Shaping a minibinder for holo-[acyl-carrier-protein] synthase

Aromatic rings and arginines ask different things of a partner: rings offer broad surfaces to bury, while positive charges need water or polar company. This site on holo-[acyl-carrier-protein] synthase from Actinomycetes presents both to an 89-residue minibinder. All structures and binding effects here are computed rather than measured, and may be mistaken.

Target sequence: MNGGSGPTGVGLDLLDRTELDRLTTRRWFLRYCYAPEEIERAHRLTGRRRQEYLAGRFAAKEAVLKALGRGLFQGVAPRDILVGRAAGGAPHVELRGSAAEAAPGTTVLISITHKGDAVAAVALTVPRDDIPCDDIPSDDIPRTHDEEERRGS

Starting binder: MSNLEKVERLGAYFEENGDRLSLEGVRRVMLAIFPAAIEFLREVGDYRSARDVEDVSRLVVEDGHDKVPLLRHVVRFIREAVRAAERAR

Each design edits the current lead, which at first is the starting binder.

Is Asp66Trp + Leu70Tyr likely to make the binder stickier toward the target?

Prediction: No, likely less sticky. In the lead, the binder's loop residue Asp66 forms a salt bridge with target Arg26 and a hydrogen bond to Trp28. Binder Leu70, on helix 4, rests against target Arg22, Leu23 and Arg26. The variant cannot be placed reliably. Lost charge or added bulk could be responsible, but the edits' effects cannot be separated.

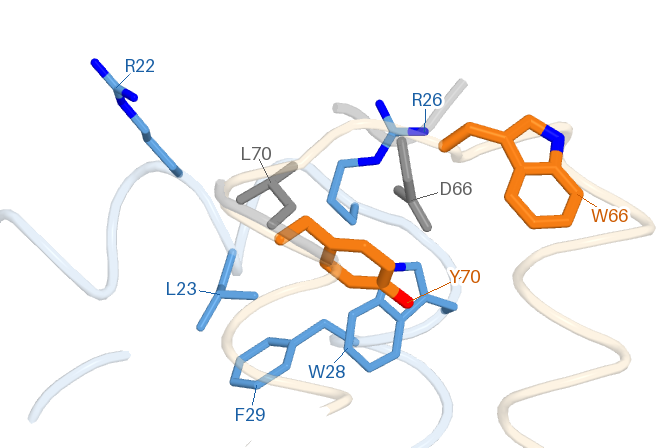
Asp66Trp + Leu70Tyr overlaid on the earlier pose near target Arg22, Leu23, Arg26 and Trp28, with old side chains gray, new ones orange and target residues blue. The close-ups each come from a single predicted structure, whose polar contacts are dashed; the description keeps to bonds found in a majority of the models.

Would Phe77Val make the binder better?

Prediction: Probably not; it looks far worse. Binder Phe77, on helix 4, lies against target Leu72 and Phe73. With valine, no dependable binding arrangement emerges, perhaps because the short side chain cannot cover this nonpolar patch.

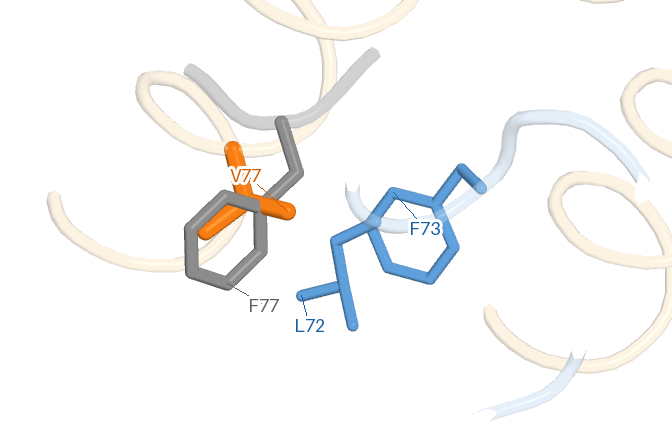
Phe77Val beside target Leu72 and Phe73.

Is Pro69Glu an upgrade over the current lead?

Prediction: No, it's a large downgrade. Binder Pro69, on helix 4, only grazes target Arg22. Glutamate could in principle pair with that arginine, yet the variant's placement is uncertain. So faint a contact does not explain the loss; proline's rigid backbone may help shape the helix near the preceding loop.

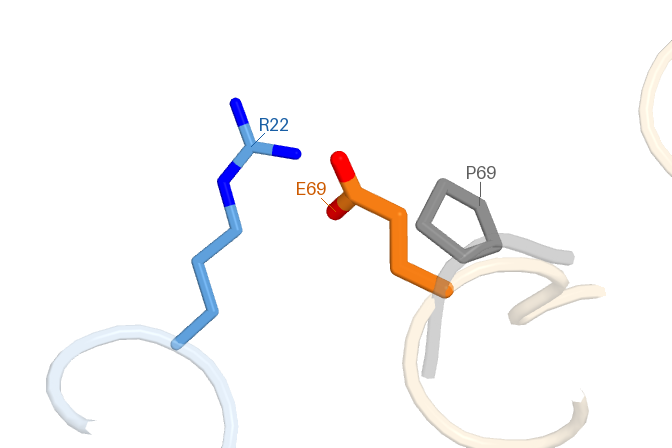
Pro69Glu overlaid on the earlier pose beside target Arg22.

With Arg48Tyr, would the binder hold the target more firmly?

Prediction: Yes, it is expected to hold far more firmly. Binder Arg48, on helix 3, sits near another positive charge, target Arg70. The neutral tyrosine merely brushes target Gly75 and Glu101, so relief of repulsion is a likelier explanation than the ring's own contacts. Elsewhere, binder Arg51 and Asp55 gain salt bridges to target Glu101 and Arg79, respectively, and binder Leu59 meets target Tyr32. This design becomes the current lead.

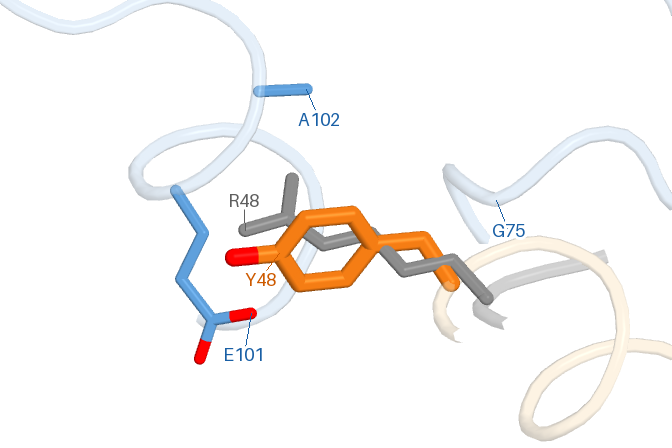
Arg48Tyr with target Gly75, Glu101 and Ala102.

Should we expect Asp63Asn to leave binding intact, or change it?

Prediction: Expect a change, much for the worse. Binder Asp63, on helix 3, forms a salt bridge with target Arg26, hydrogen-bonds to the Arg27 backbone and nestles against Arg27 and Trp28. The variant has no well-defined fit. Asparagine is about the same size but neutral, which suggests that the charge matters.

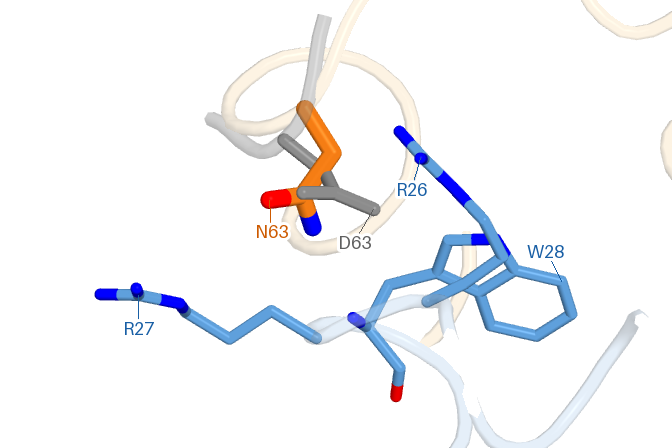
Asp63Asn overlaid on the earlier pose near target Arg26, Arg27 and Trp28.

What's the verdict on Leu70Phe?

Prediction: Unfavourable, with far weaker modelled binding. Binder Leu70 fits against target Arg22, Leu23 and Arg26, whereas the phenylalanine version cannot be positioned with confidence. Together with the earlier design containing tyrosine here, this hints at too little room for a ring.

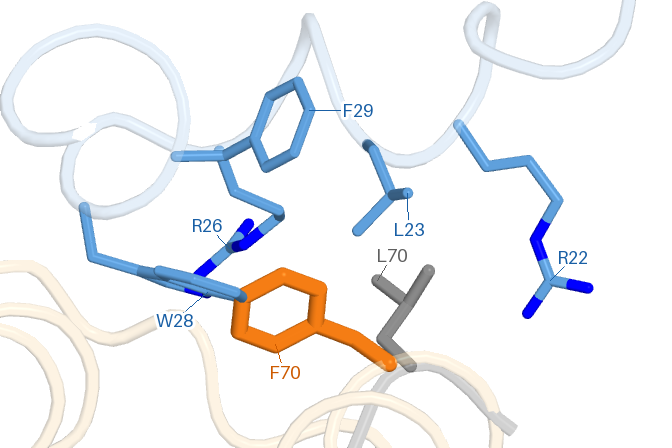
Leu70Phe overlaid on the earlier pose near target Arg22, Leu23, Arg26 and Trp28.

Is Glu54Ala + Ile78Leu likely to make the binder stickier?

Prediction: Yes, likely stickier. Binder position 54, on helix 3, has no lasting target contact before or after. On helix 4, Leu78 touches target Phe73 as isoleucine does, and the binder's loop residue Lys67 gains contact with target Arg26. Alanine and leucine both suit helices, and leucine may fit the ring better, but neither edit can be credited alone. Both join Tyr48 in the current lead.

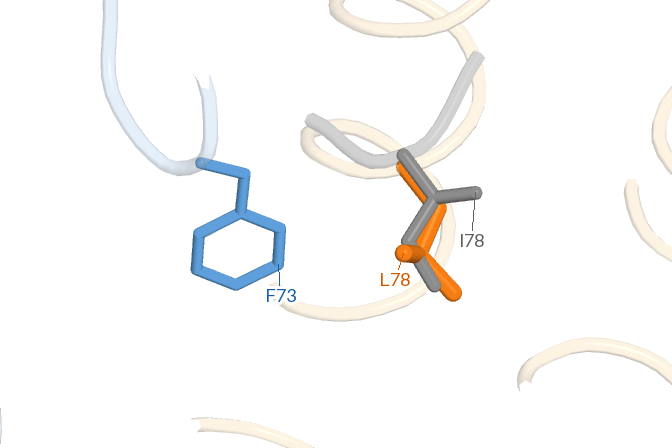
Ile78Leu beside target Phe73.

Would Val53Phe make the binder better?

Prediction: Probably not; it looks much worse. Binder Val53, on helix 3, sits against target Phe73, and the variant finds no convincing placement. Other binder side chains already surround that target ring, so a second ring may crowd them.

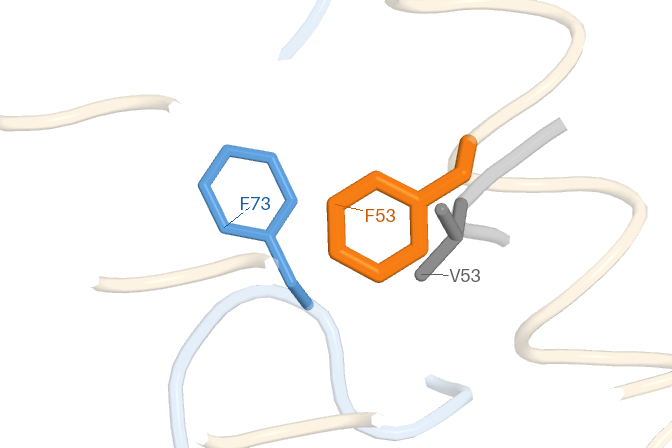
Val53Phe beside target Phe73.

Is Val56Leu + His73Glu an upgrade over the current lead?

Prediction: No, it's a steep downgrade. Binder Val56, on helix 3, contacts target Tyr32 and Phe73, while binder His73, on helix 4, leans on target Leu23. The variant's contacts are uncertain. Leucine may overfill the space between the rings, or glutamate may sit poorly against a nonpolar neighbour.

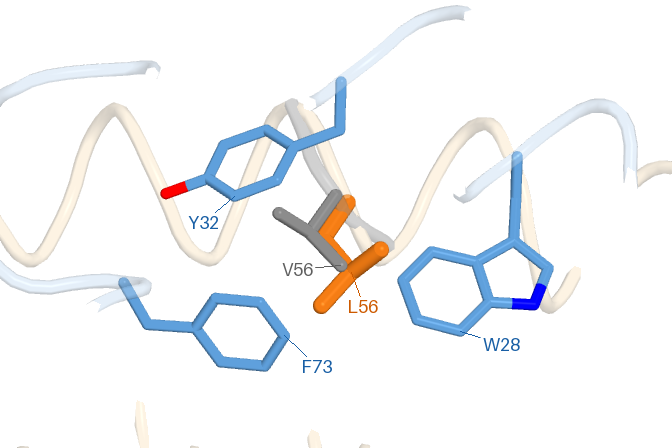
Val56Leu overlaid on the earlier pose near target Trp28, Tyr32 and Phe73.

With Val53Ser + Lys67Asp, would the binder hold on more firmly?

Prediction: No, its computed hold is far weaker. Binder Asp67 forms a salt bridge with target Arg22 in place of lysine's contact with Arg26, but binder Ser53 hardly reaches target Phe73. Binder Ser49 also loses its hydrogen bond to the target Gln74 backbone, and binder His73 parts from target Leu23. These losses plausibly outweigh the new charge pair, though neither edit is tested alone.

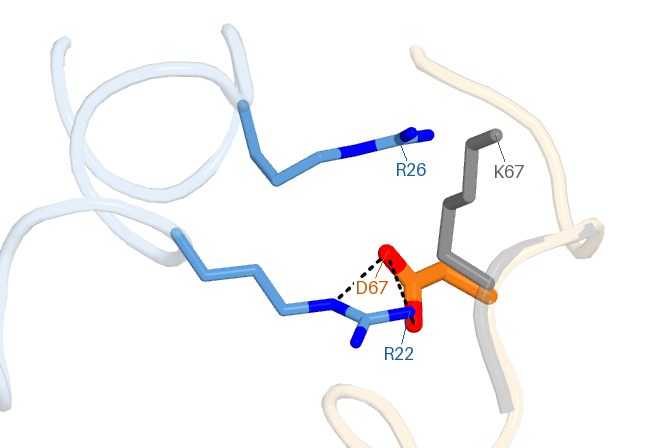
Lys67Asp with target Arg22 and Arg26.

Should we expect Val60Ile to leave binding intact, or change it?

Prediction: Expect it to stay about the same. Either side chain at this helix 3 position touches target Trp28. Binder Val56 gains contact with that ring, while binder Lys67 loses contact with target Arg26. The extra carbon seems tolerated without clear benefit, and the lead keeps Val60.

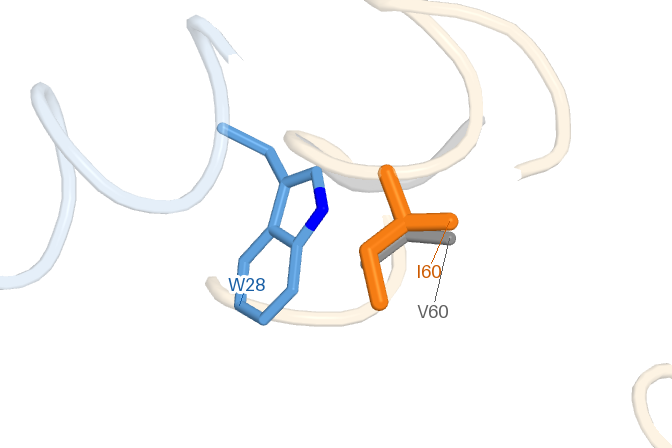
Val60Ile beside target Trp28.

What's the verdict on Leu78Lys?

Prediction: Unfavourable, with much weaker binding expected. Binder Leu78 gives target Phe73 a nonpolar partner, and with lysine no trustworthy complex emerges. Burying a charge beside the ring would probably be costly, especially near so many target arginines.

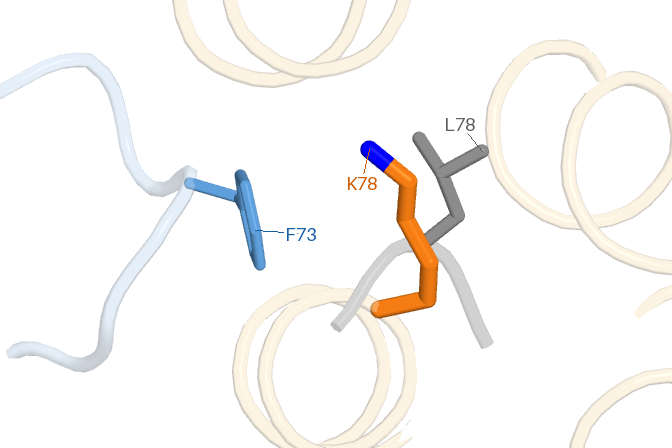
Leu78Lys beside target Phe73.

Is Asp63Asn likely to make the binder stickier now that the lead carries Ala54 and Leu78?

Prediction: No, likely far less sticky. Here binder Asp63 has its salt bridge to target Arg26, backbone hydrogen bonds with Arg26 and Arg27, and contact with Arg27 and Trp28. Asparagine again leaves the placement unresolved, strengthening the case for a negative charge.

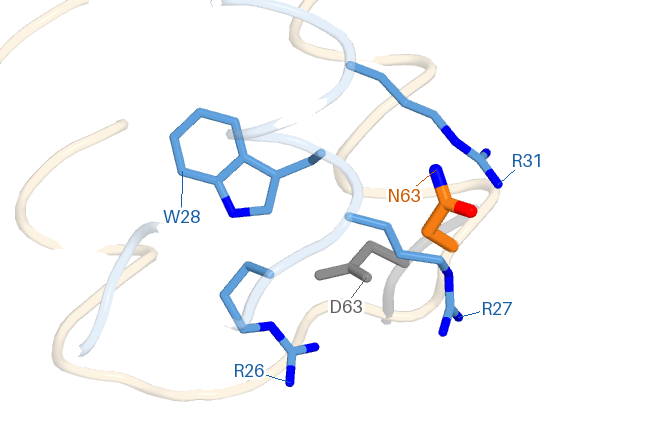
Asp63Asn overlaid on the earlier pose near target Arg26, Arg27, Trp28 and Arg31.

Would Leu70Ser make the binder better?

Prediction: Probably, yes. Serine gives up leucine's contacts with target Arg22 and Leu23, stays against Arg26 and adds a hydrogen bond to Trp28. Binder Val56 and Asp63 also settle against target Trp28 and Arg26, respectively. A small hydroxyl side chain may allow a closer fit where aromatic rings seem too bulky. Ser70 is carried into the current lead.

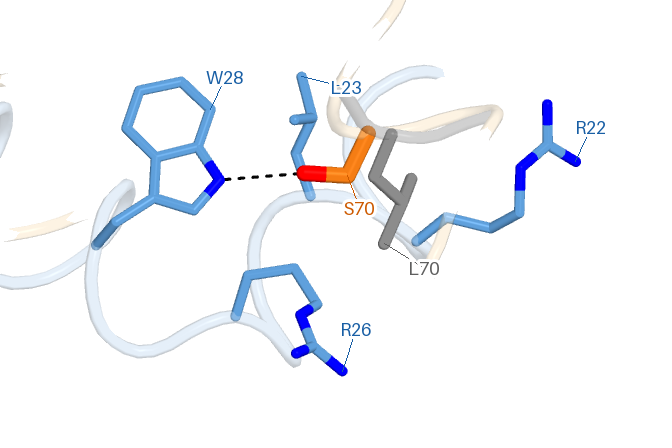
Leu70Ser with target Arg22, Leu23, Arg26 and Trp28.

Is Val56Met an upgrade over the current lead?

Prediction: No, it's a major downgrade. Binder Val56 is tucked among target Trp28, Tyr32 and Phe73, and the methionine version cannot be seated reliably. As in the design containing Leu56, a longer side chain may exceed the available space.

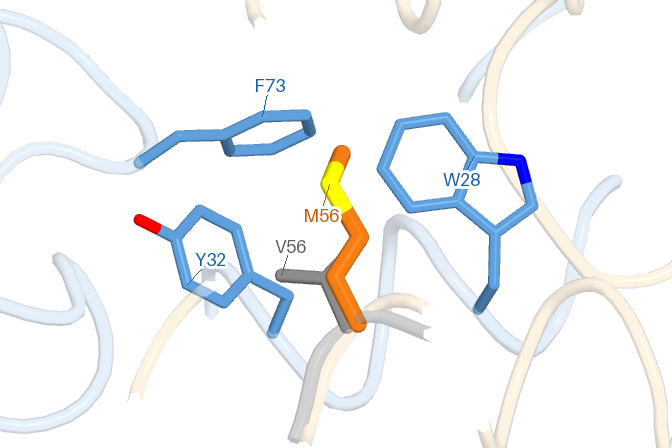
Val56Met overlaid on the earlier pose near target Trp28, Tyr32 and Phe73.

The best design overall carries Arg48Tyr + Glu54Ala + Leu70Ser + Ile78Leu. It has a confidently modelled interface and is predicted to bind far better than the start.

Final sequence: MSNLEKVERLGAYFEENGDRLSLEGVRRVMLAIFPAAIEFLREVGDYYSARDVADVSRLVVEDGHDKVPSLRHVVRFLREAVRAAERAR

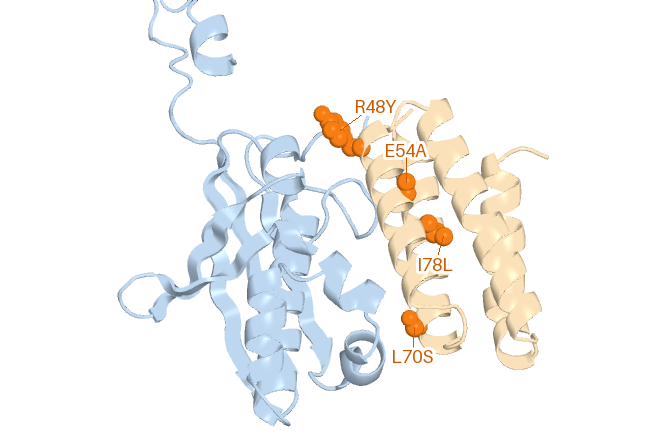
The whole final complex, with the target pale blue, the binder pale orange and side chains that differ from the start as orange spheres.

Against this target, the predictions favour a closely fitted nonpolar core on binder helices 3 and 4. Compact valines suit positions 53 and 56, while Phe77 and Leu78 help cover target Phe73. Binder position 60 accepts valine or isoleucine against target Trp28.

Around that core, they favour a negative charge at binder position 63 facing target Arg26, a small hydrogen-bonding residue at 70, proline at 69 and neutral tyrosine at 48. Binder Asp66 also pairs with target Arg26, and binder Asp52 hydrogen-bonds to target Tyr32 and the Gln74 and Gly75 backbone, though neither aspartate is tested alone. The predictions argue against extra bulk at binder positions 53, 56 and 70, a shortened side chain at 77, a neutral amide at 63 and positive charge at 48 or 78.